# Changing a minibinder against an Aeromonas DUF3168 domain-containing protein

Target sequence: MIFREAFHRLISGALGIEPYPGTVPQEAALPAAGYFLTSPVQAARTLEGGITLQSHNWQIDLFATRRTELDELANRLSALDGTTTDQFQRVTVLDARDAKSEGGSELRAIVEIQTTNRRNRA

Starting binder: SEEIERRLREAKERFKQGVSLEEFLAIAREMKAAGATPKDLYKLMTIFHFYAPDDVDMEEVYRELKKIANQ

Predicted starting complex, target first:
């Protein structure tokens, strides 16, 4: 499973909602989540196909109409800190904070996550 | 529908091999013509995101897809 798909599935499972890659549409039903890379895509292979670790930084935007709902979603993502999965050797929650929304009535939070995965020879 | 799910599976296999934004949009137009809903087109975009080259701007992809969904 490619690291983008693995991350999508990781946060979908933790949140219990289907996230949007990149921008959350204005018409999306709340609560909603979006995510994107904040680091460059790391080169995946060494010469001769040895095991290489990839690390990527992600920003997850969370939107909800109620504070308790937003806090629960952020807590579910924060609970990923320090875990290992089938696809990720390490998941680290770097930050979780309230953020100002550009909209009127929705509340926004940001969670920053770093993932580390192995790439084996084909 | 079963036809849409088949097209999504076929598209995923094409995306794994590398496709351009223009190829993605052509597939999206074909799926719209086959009766794909906006939700189906968002699924297609999500799958494309998994395999897209790192220089593809997903905001541009979203904007172009939205035009197709609204036709």
């Amino acid at each position: 499973m490619i690291f983008r798909e693995a991350f999508h599935r990781l946060i979908s499972g933790a949140l219990g909602i289907e996230p949007y890659p990149g921008t959350v549409p204005q018409e999306a039903a709340l609560p909603a989540a979006g995510y994107f890379l904040t680091s460059p895509v790391q080169a995946a292979r060494t010469l001769e196909g040895g095991i290489t670790l990839q690390s990527h930084n992600w920003q997850i935007d969370l939107f909800a109409t109620r504070r308790t709902e937003l806090d629960e979603l952020a807590n579910r993502l924060s609970a990923l800190d320090g875990t290992t999965t089938d696809q990720f050797q390490r998941v680290t929650v770097l930050d979780a904070r309230d953020a100002k929304s550009e909209g009127g009535s929705e509340l926004r939070a940001i969670v920053e996550i770093q993932t580390t995965n192995r790439r084996n020879r084909a | 529908s079963e036809e849409i799910e088949r097209r999504l599976r076929e598209a995923k296999e094409r995306f794994k091999q590398g496709v351009s934004l223009e190829e993605f949009l052509a597939i999206a137009r074909e799926m719209k013509a086959a009766g794909a809903t906006p939700k189906d087109l968002y699924k297609l975009m999500t799958i494309f995101h998994f395999y897209a080259p790192d220089d593809v701007d997903m905001e541009e992809v979203y904007r172009e897809l939205k035009k197709i969904a609204n036709q």

No binder here has been made or tested, so all structures and outcomes are computed predictions.

## Step 1: T46Y

Problem: Is T46Y, in the binder's third helix, a favourable change for binding?

Solution: No, it is predicted to be very unfavourable. T46 rests against target H8 and P21, whereas the tyrosine variant cannot be placed reliably. The ring may be hard to accommodate here. The starting binder remains the template, the best design so far and the basis for the next change.

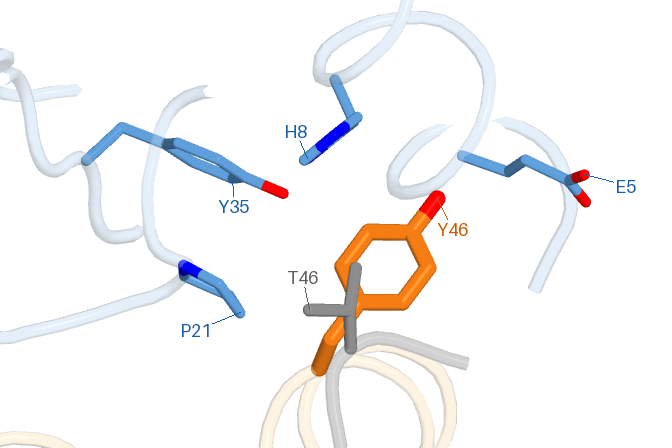
T46Y, with the old side chain gray, the new one orange, and target E5, H8, P21 and Y35 blue. These views use one predicted model apiece and draw its polar contacts as dashes; the text goes by what most predictions agree on, which may be fewer bonds.

## Step 2: F50E

Problem: Does F50E, in helix 3, make this a weaker binder?

Solution: Yes, far weaker in the prediction. F50 lies against R4, E5 and H8 on a target helix, and with glutamate no dependable complex emerges. Losing the ring while putting a negative charge near target E5 probably outweighs any attraction to R4.

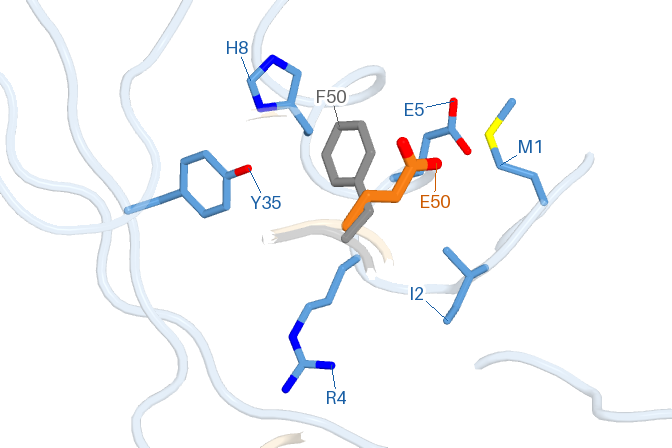
F50E overlaid on the template's pose, near target R4, E5 and H8.

## Step 3: H49Y and Y62K

Problem: Is there any binding benefit from H49Y with Y62K?

Solution: Yes, a predicted benefit, and both enter the template. In helix 3, Y49 keeps the histidine's contacts with target R4, P21 and Y35, perhaps filling the space better. In helix 4, K62 trades packing on target P25 for hydrogen bonds to the backbone of P21 and T23. Binder Y42 also gains target Y20, while binder D54 leaves target V41. Neither change can be credited alone.

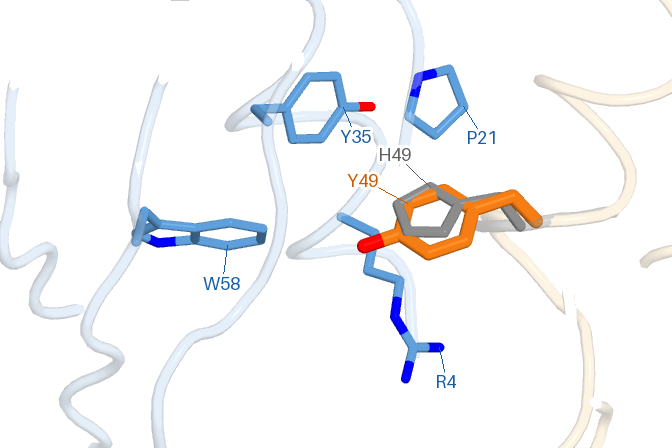
H49Y among target R4, P21, Y35 and W58.

## Step 4: M45R

Problem: What is the expected effect of M45R on binding?

Solution: It is expected to diminish binding, so M45 stays. This helix 3 methionine packs against target P21, while arginine only grazes Y20 and P21. Binder K62 loses its bonds to the target backbone, although binder Y42 gains a hydrogen bond to target E27. A nonpolar side chain seems the better partner for the proline ring.

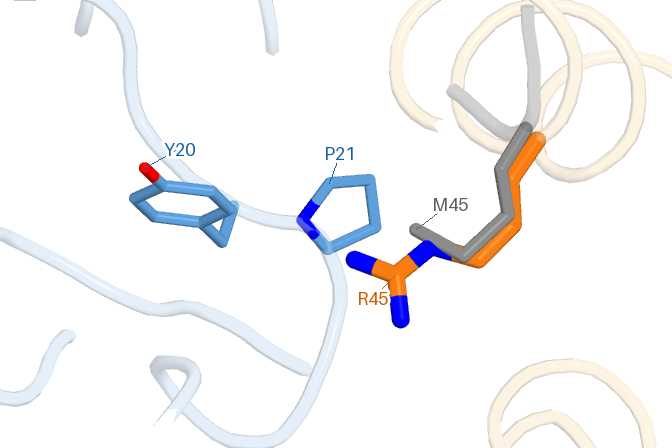
M45R beside target Y20 and P21.

## Step 5: Y42L and T46Y

Problem: Is the variant with Y42L and T46Y worth synthesizing for tighter binding?

Solution: No, it is predicted to bind far worse. In the template's helix 3, Y42 touches target Y20 and P25, and T46 touches target P21. The variant has no credible bound arrangement. T46Y is already damaging alone in step 1, so the leucine's share is unknown.

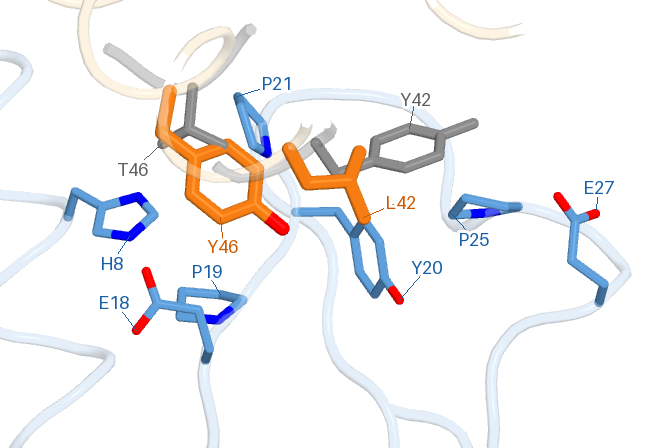
Y42L and T46Y near target H8, Y20, P21 and P25.

## Step 6: K12R and K66R

Problem: Are K12R and K66R together favourable for binding?

Solution: Yes, they are computed to be favourable, and both are carried forward. In helix 1, R12 keeps the lysine's salt bridge to target E5, though it sits near the like-charged target R9. In helix 4, R66 forms a salt bridge with target E27, which lysine hardly reaches. That bridge may explain the gain, but neither change is tried alone. Meanwhile, the backbone of binder Y49 gains a hydrogen bond to target R4, and binder Y51 loses one to target E5.

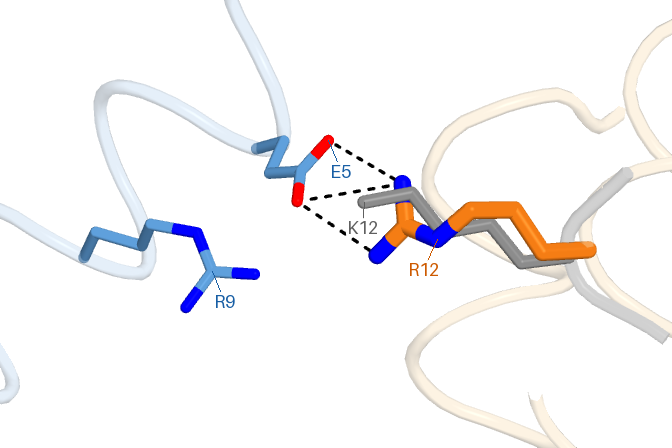
K12R beside target E5 and R9.

## Step 7: E59D and R66Y

Problem: Do E59D and R66Y, both in helix 4, weaken the binder?

Solution: Yes, modelled binding is weaker, and the template stands. E59 packs against target T23 and hydrogen bonds to its side chain and backbone, while the shorter aspartate scarcely reaches it. Y66 only brushes target E27 and has no charge for a salt bridge. Either loss could be responsible.

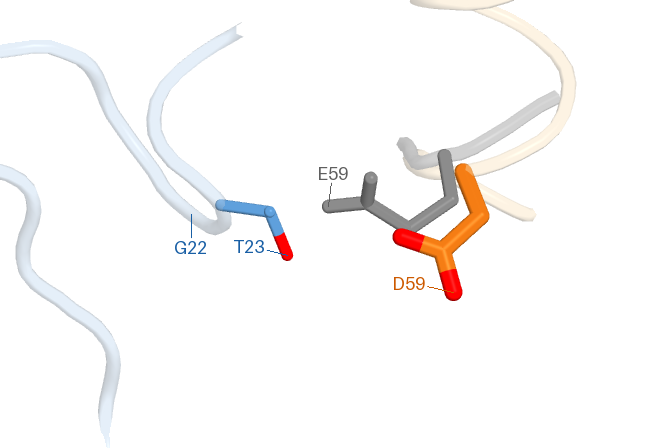
E59D beside target G22 and T23.

## Step 8: Y49F

Problem: Does Y49F bring any binding benefit?

Solution: None, it is a predicted liability. Phenylalanine still packs against target R4, P21 and Y35, but the hydrogen bond from this position's backbone to R4 disappears. The change removes only a side-chain hydroxyl, so the contacts do not fully explain the result.

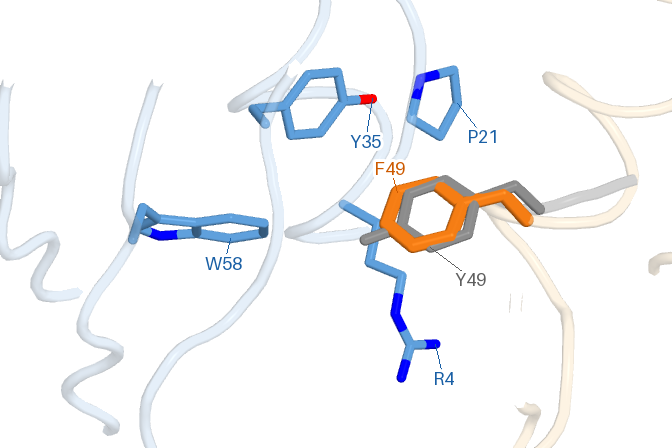
Y49F among target R4, P21, Y35 and W58.

## Step 9: T46Y

Problem: What effect is expected from T46Y on the present template?

Solution: It is expected to diminish binding, so T46 stays. Threonine touches target P21, and this time tyrosine finds a place against H8, E18 and P21. Binder Y42 leaves target P25 for E18 and the backbone of P19. The larger ring may push its neighbour aside, at a cost its new contacts do not repay.

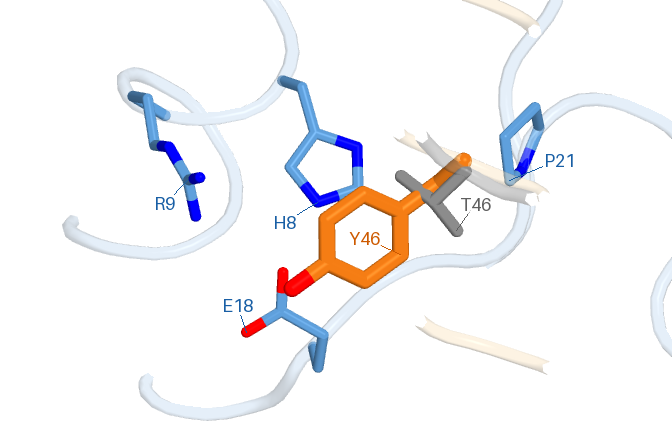
T46Y near target H8, R9, E18 and P21.

## Step 10: F50Q

Problem: Is F50Q worth making if the goal is tighter binding?

Solution: No, predicted binding is much worse. F50 contacts target I2, R4, E5 and H8, and the glutamine variant finds no convincing fit. Glutamine is neutral, which suggests that the trouble in step 2 goes beyond charge to the loss of the ring.

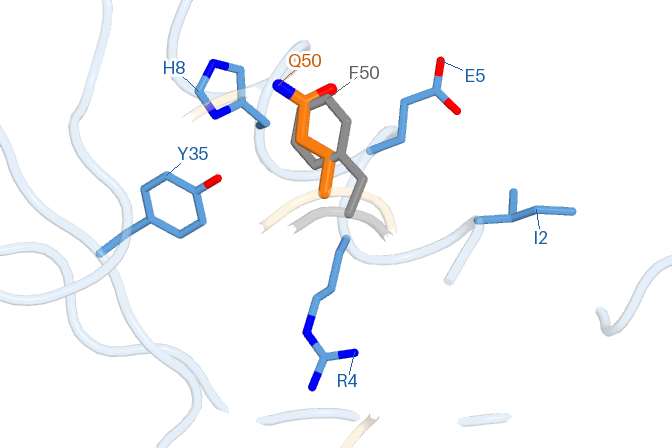
F50Q near target I2, R4, E5 and H8.

## Step 11: Y51R and E59Q

Problem: Is pairing Y51R with E59Q favourable for binding?

Solution: No, the prediction is strongly unfavourable, with no trustworthy complex. Y51, in helix 3, covers the nonpolar target I2, probably a poor partner for arginine. Glutamine removes the charge of E59, which may weaken its hydrogen bonds to target T23. The two effects cannot be separated.

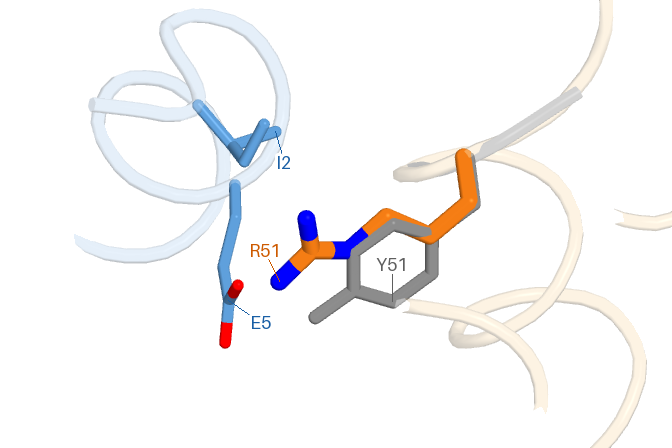
Y51R beside target I2 and E5.

## Step 12: Y49F and E59F

Problem: Do Y49F and E59F make a weaker binder?

Solution: Yes, a much weaker one, as computed. F49 again keeps its packing but loses its backbone bond to target R4. F59 gives up target T23 and finds no lasting partner, although binder Y51 regains its bond to target E5. The drop exceeds that of Y49F alone, so E59F appears to add harm.

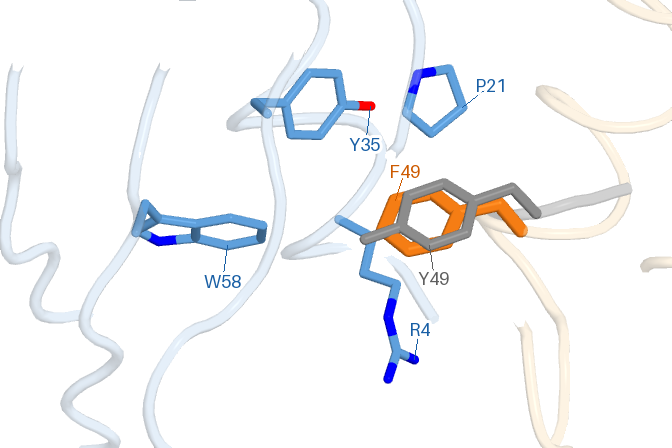
Y49F with target R4, P21, Y35 and W58.

## Step 13: Y49V

Problem: Is there any benefit from Y49V?

Solution: None, it is a large predicted liability. Y49 spans target R4, P21 and Y35, whereas with valine the binder's placement is uncertain. A short, branched side chain probably cannot bridge these residues as a ring does.

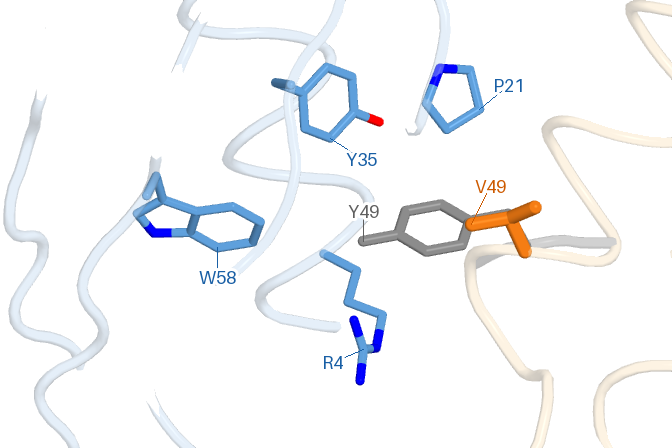
Y49V among target R4, P21, Y35 and W58.

## Step 14: E59V

Problem: How is E59V expected to affect binding?

Solution: It is expected to diminish binding. The glutamate's packing and hydrogen bonds with target T23 vanish, and valine makes no persistent contact. This lone change suggests that the position needs both reach and a hydrogen bond acceptor.

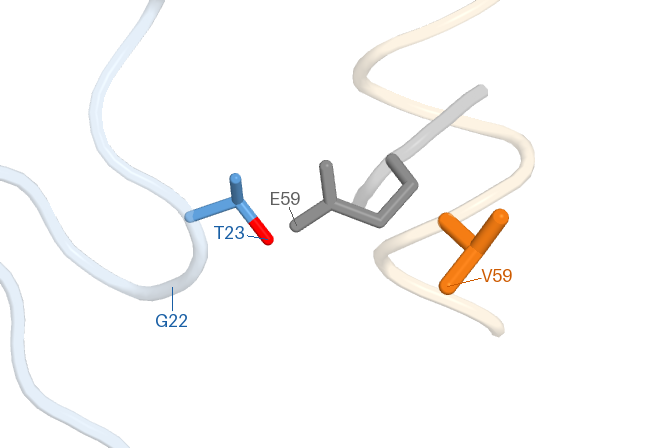
E59V beside target G22 and T23.

## Step 15: A52I

Problem: Is A52I, in the loop after helix 3, worth synthesizing?

Solution: Likely so, since predicted binding improves, and it joins the template. A52 meets target R4 through a backbone hydrogen bond, while isoleucine packs against that arginine. Binder M58 gains contact with target P21, and binder K62 adds a hydrogen bond to target T23. Target R4 loses its hydrogen bond with binder Y49 and its salt bridge with binder D54, but the new contacts apparently outweigh both.

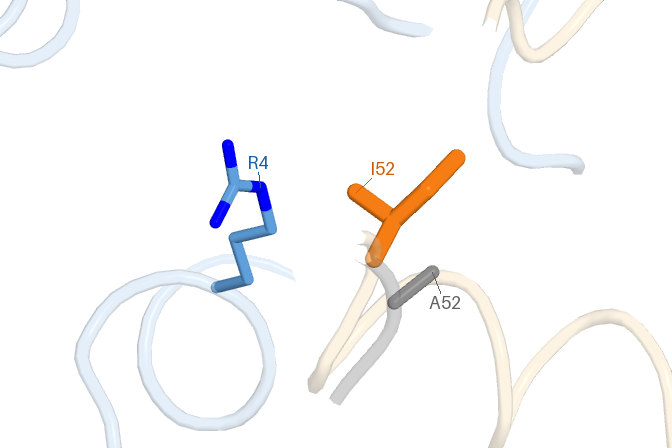
A52I beside target R4.

## Step 16: F50R

Problem: Is F50R a favourable change?

Solution: No, it is modelled as highly unfavourable. No reliable arrangement replaces the ring's packing against target I2, R4, E5 and H8. Arginine could in principle pair with E5, but this site seems to need a flat, nonpolar face.

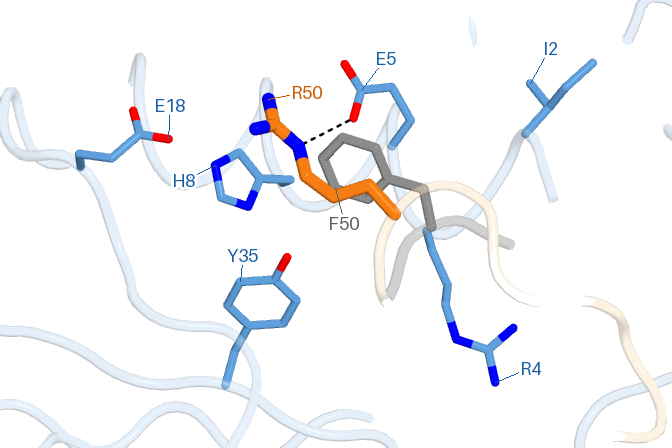
F50R near target I2, R4, E5 and H8.

## Step 17: R12F and Y42F

Problem: Do R12F and Y42F weaken binding?

Solution: No, predicted binding is about unchanged, and the template is kept. F12 gives up the salt bridge to target E5 but also removes a positive charge near target R9. F42 exchanges contact with target P25 and a hydrogen bond to E27 for packing against Y20 and P21. Gains and losses may cancel.

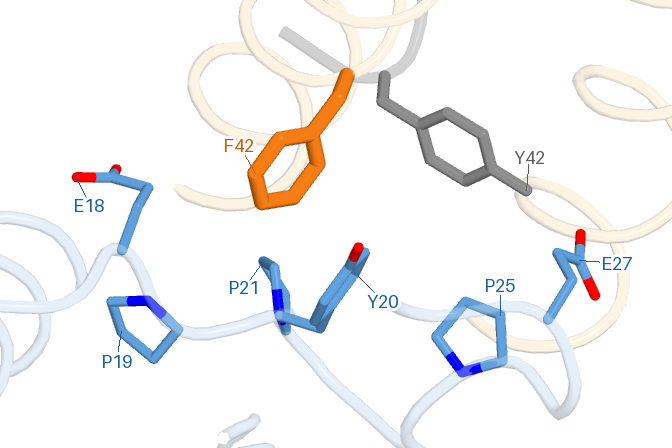
Y42F near target Y20, P21, P25 and E27.

## Step 18: F50L

Problem: Does binding gain anything from F50L?

Solution: Nothing, it is a severe predicted liability. Leucine keeps the position nonpolar, yet the variant has no well-defined place on the target. Covering target I2, R4, E5 and H8 seems to depend on phenylalanine's size and aromatic shape.

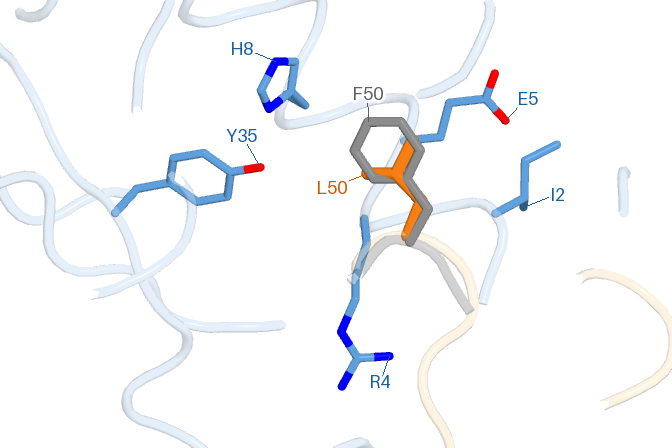
F50L among target I2, R4, E5 and H8.

## Step 19: K62Y

Problem: What is the expected effect of K62Y?

Solution: It is expected to enhance binding, and it is kept. Tyrosine preserves the lysine's hydrogen bonds to the backbone of target P21 and T23. It loses the bond to the T23 side chain but packs against Y20, T23 and P25. Binder M45, M58 and R66 gain packing with target P21, G22 and E27, respectively. Since this restores the starting residue, H49Y probably accounts for the gain in step 3.

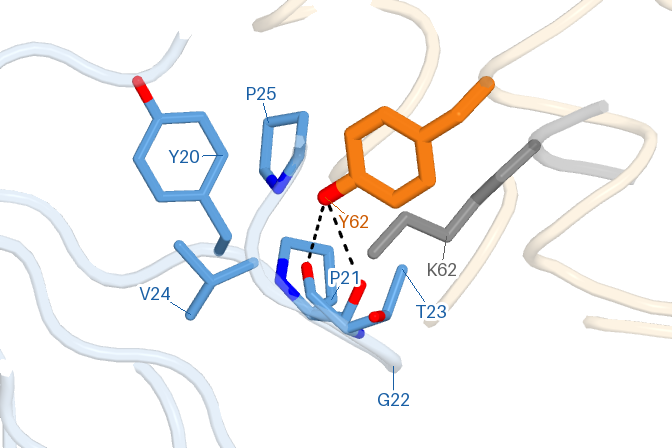
K62Y along target Y20, P21, T23 and P25.

## What this target wants from a binder

The best design carries K12R, H49Y, A52I and K66R. Its interface is confidently modelled, and it is predicted to bind far better than the start.

Final binder: SEEIERRLREARERFKQGVSLEEFLAIAREMKAAGATPKDLYKLMTIFYFYIPDDVDMEEVYRELRKIANQ

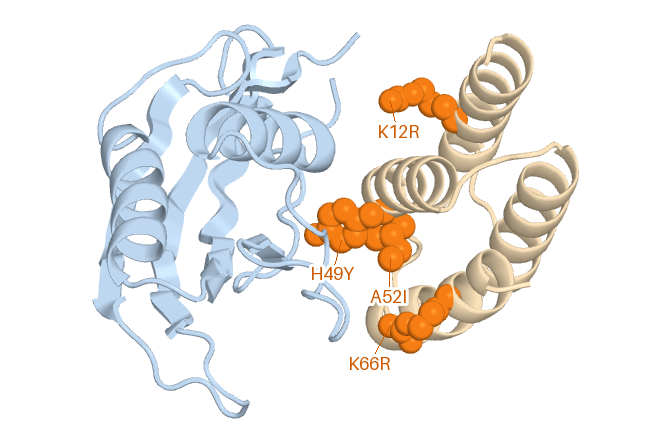
The final complex, with the target pale blue, the binder pale orange and side chains that differ from the start as orange spheres.

The predictions favour an aromatic centre on binder helix 3: phenylalanine at 50 against target R4, E5 and H8, and tyrosine at 49 across target R4, P21 and Y35. Around it, they favour methionine at 45 and a compact threonine at 46 against target P21. Binder Y51 covers target I2, though it is never changed alone. Isoleucine at 52 helps, although its contact with target R4 is not evident in the final model.

On helix 4, they favour glutamate at 59 to reach target T23, and tyrosine at 62 to combine packing with hydrogen bonds to the target loop's backbone. Arginines at 12 and 66 pair with target E5 and E27, with a benefit seen only jointly.

The predictions argue against polar, charged or aliphatic replacements at binder position 50, valine or phenylalanine at 49, arginine at 45, a bulky ring at 46, and nonpolar side chains at 59.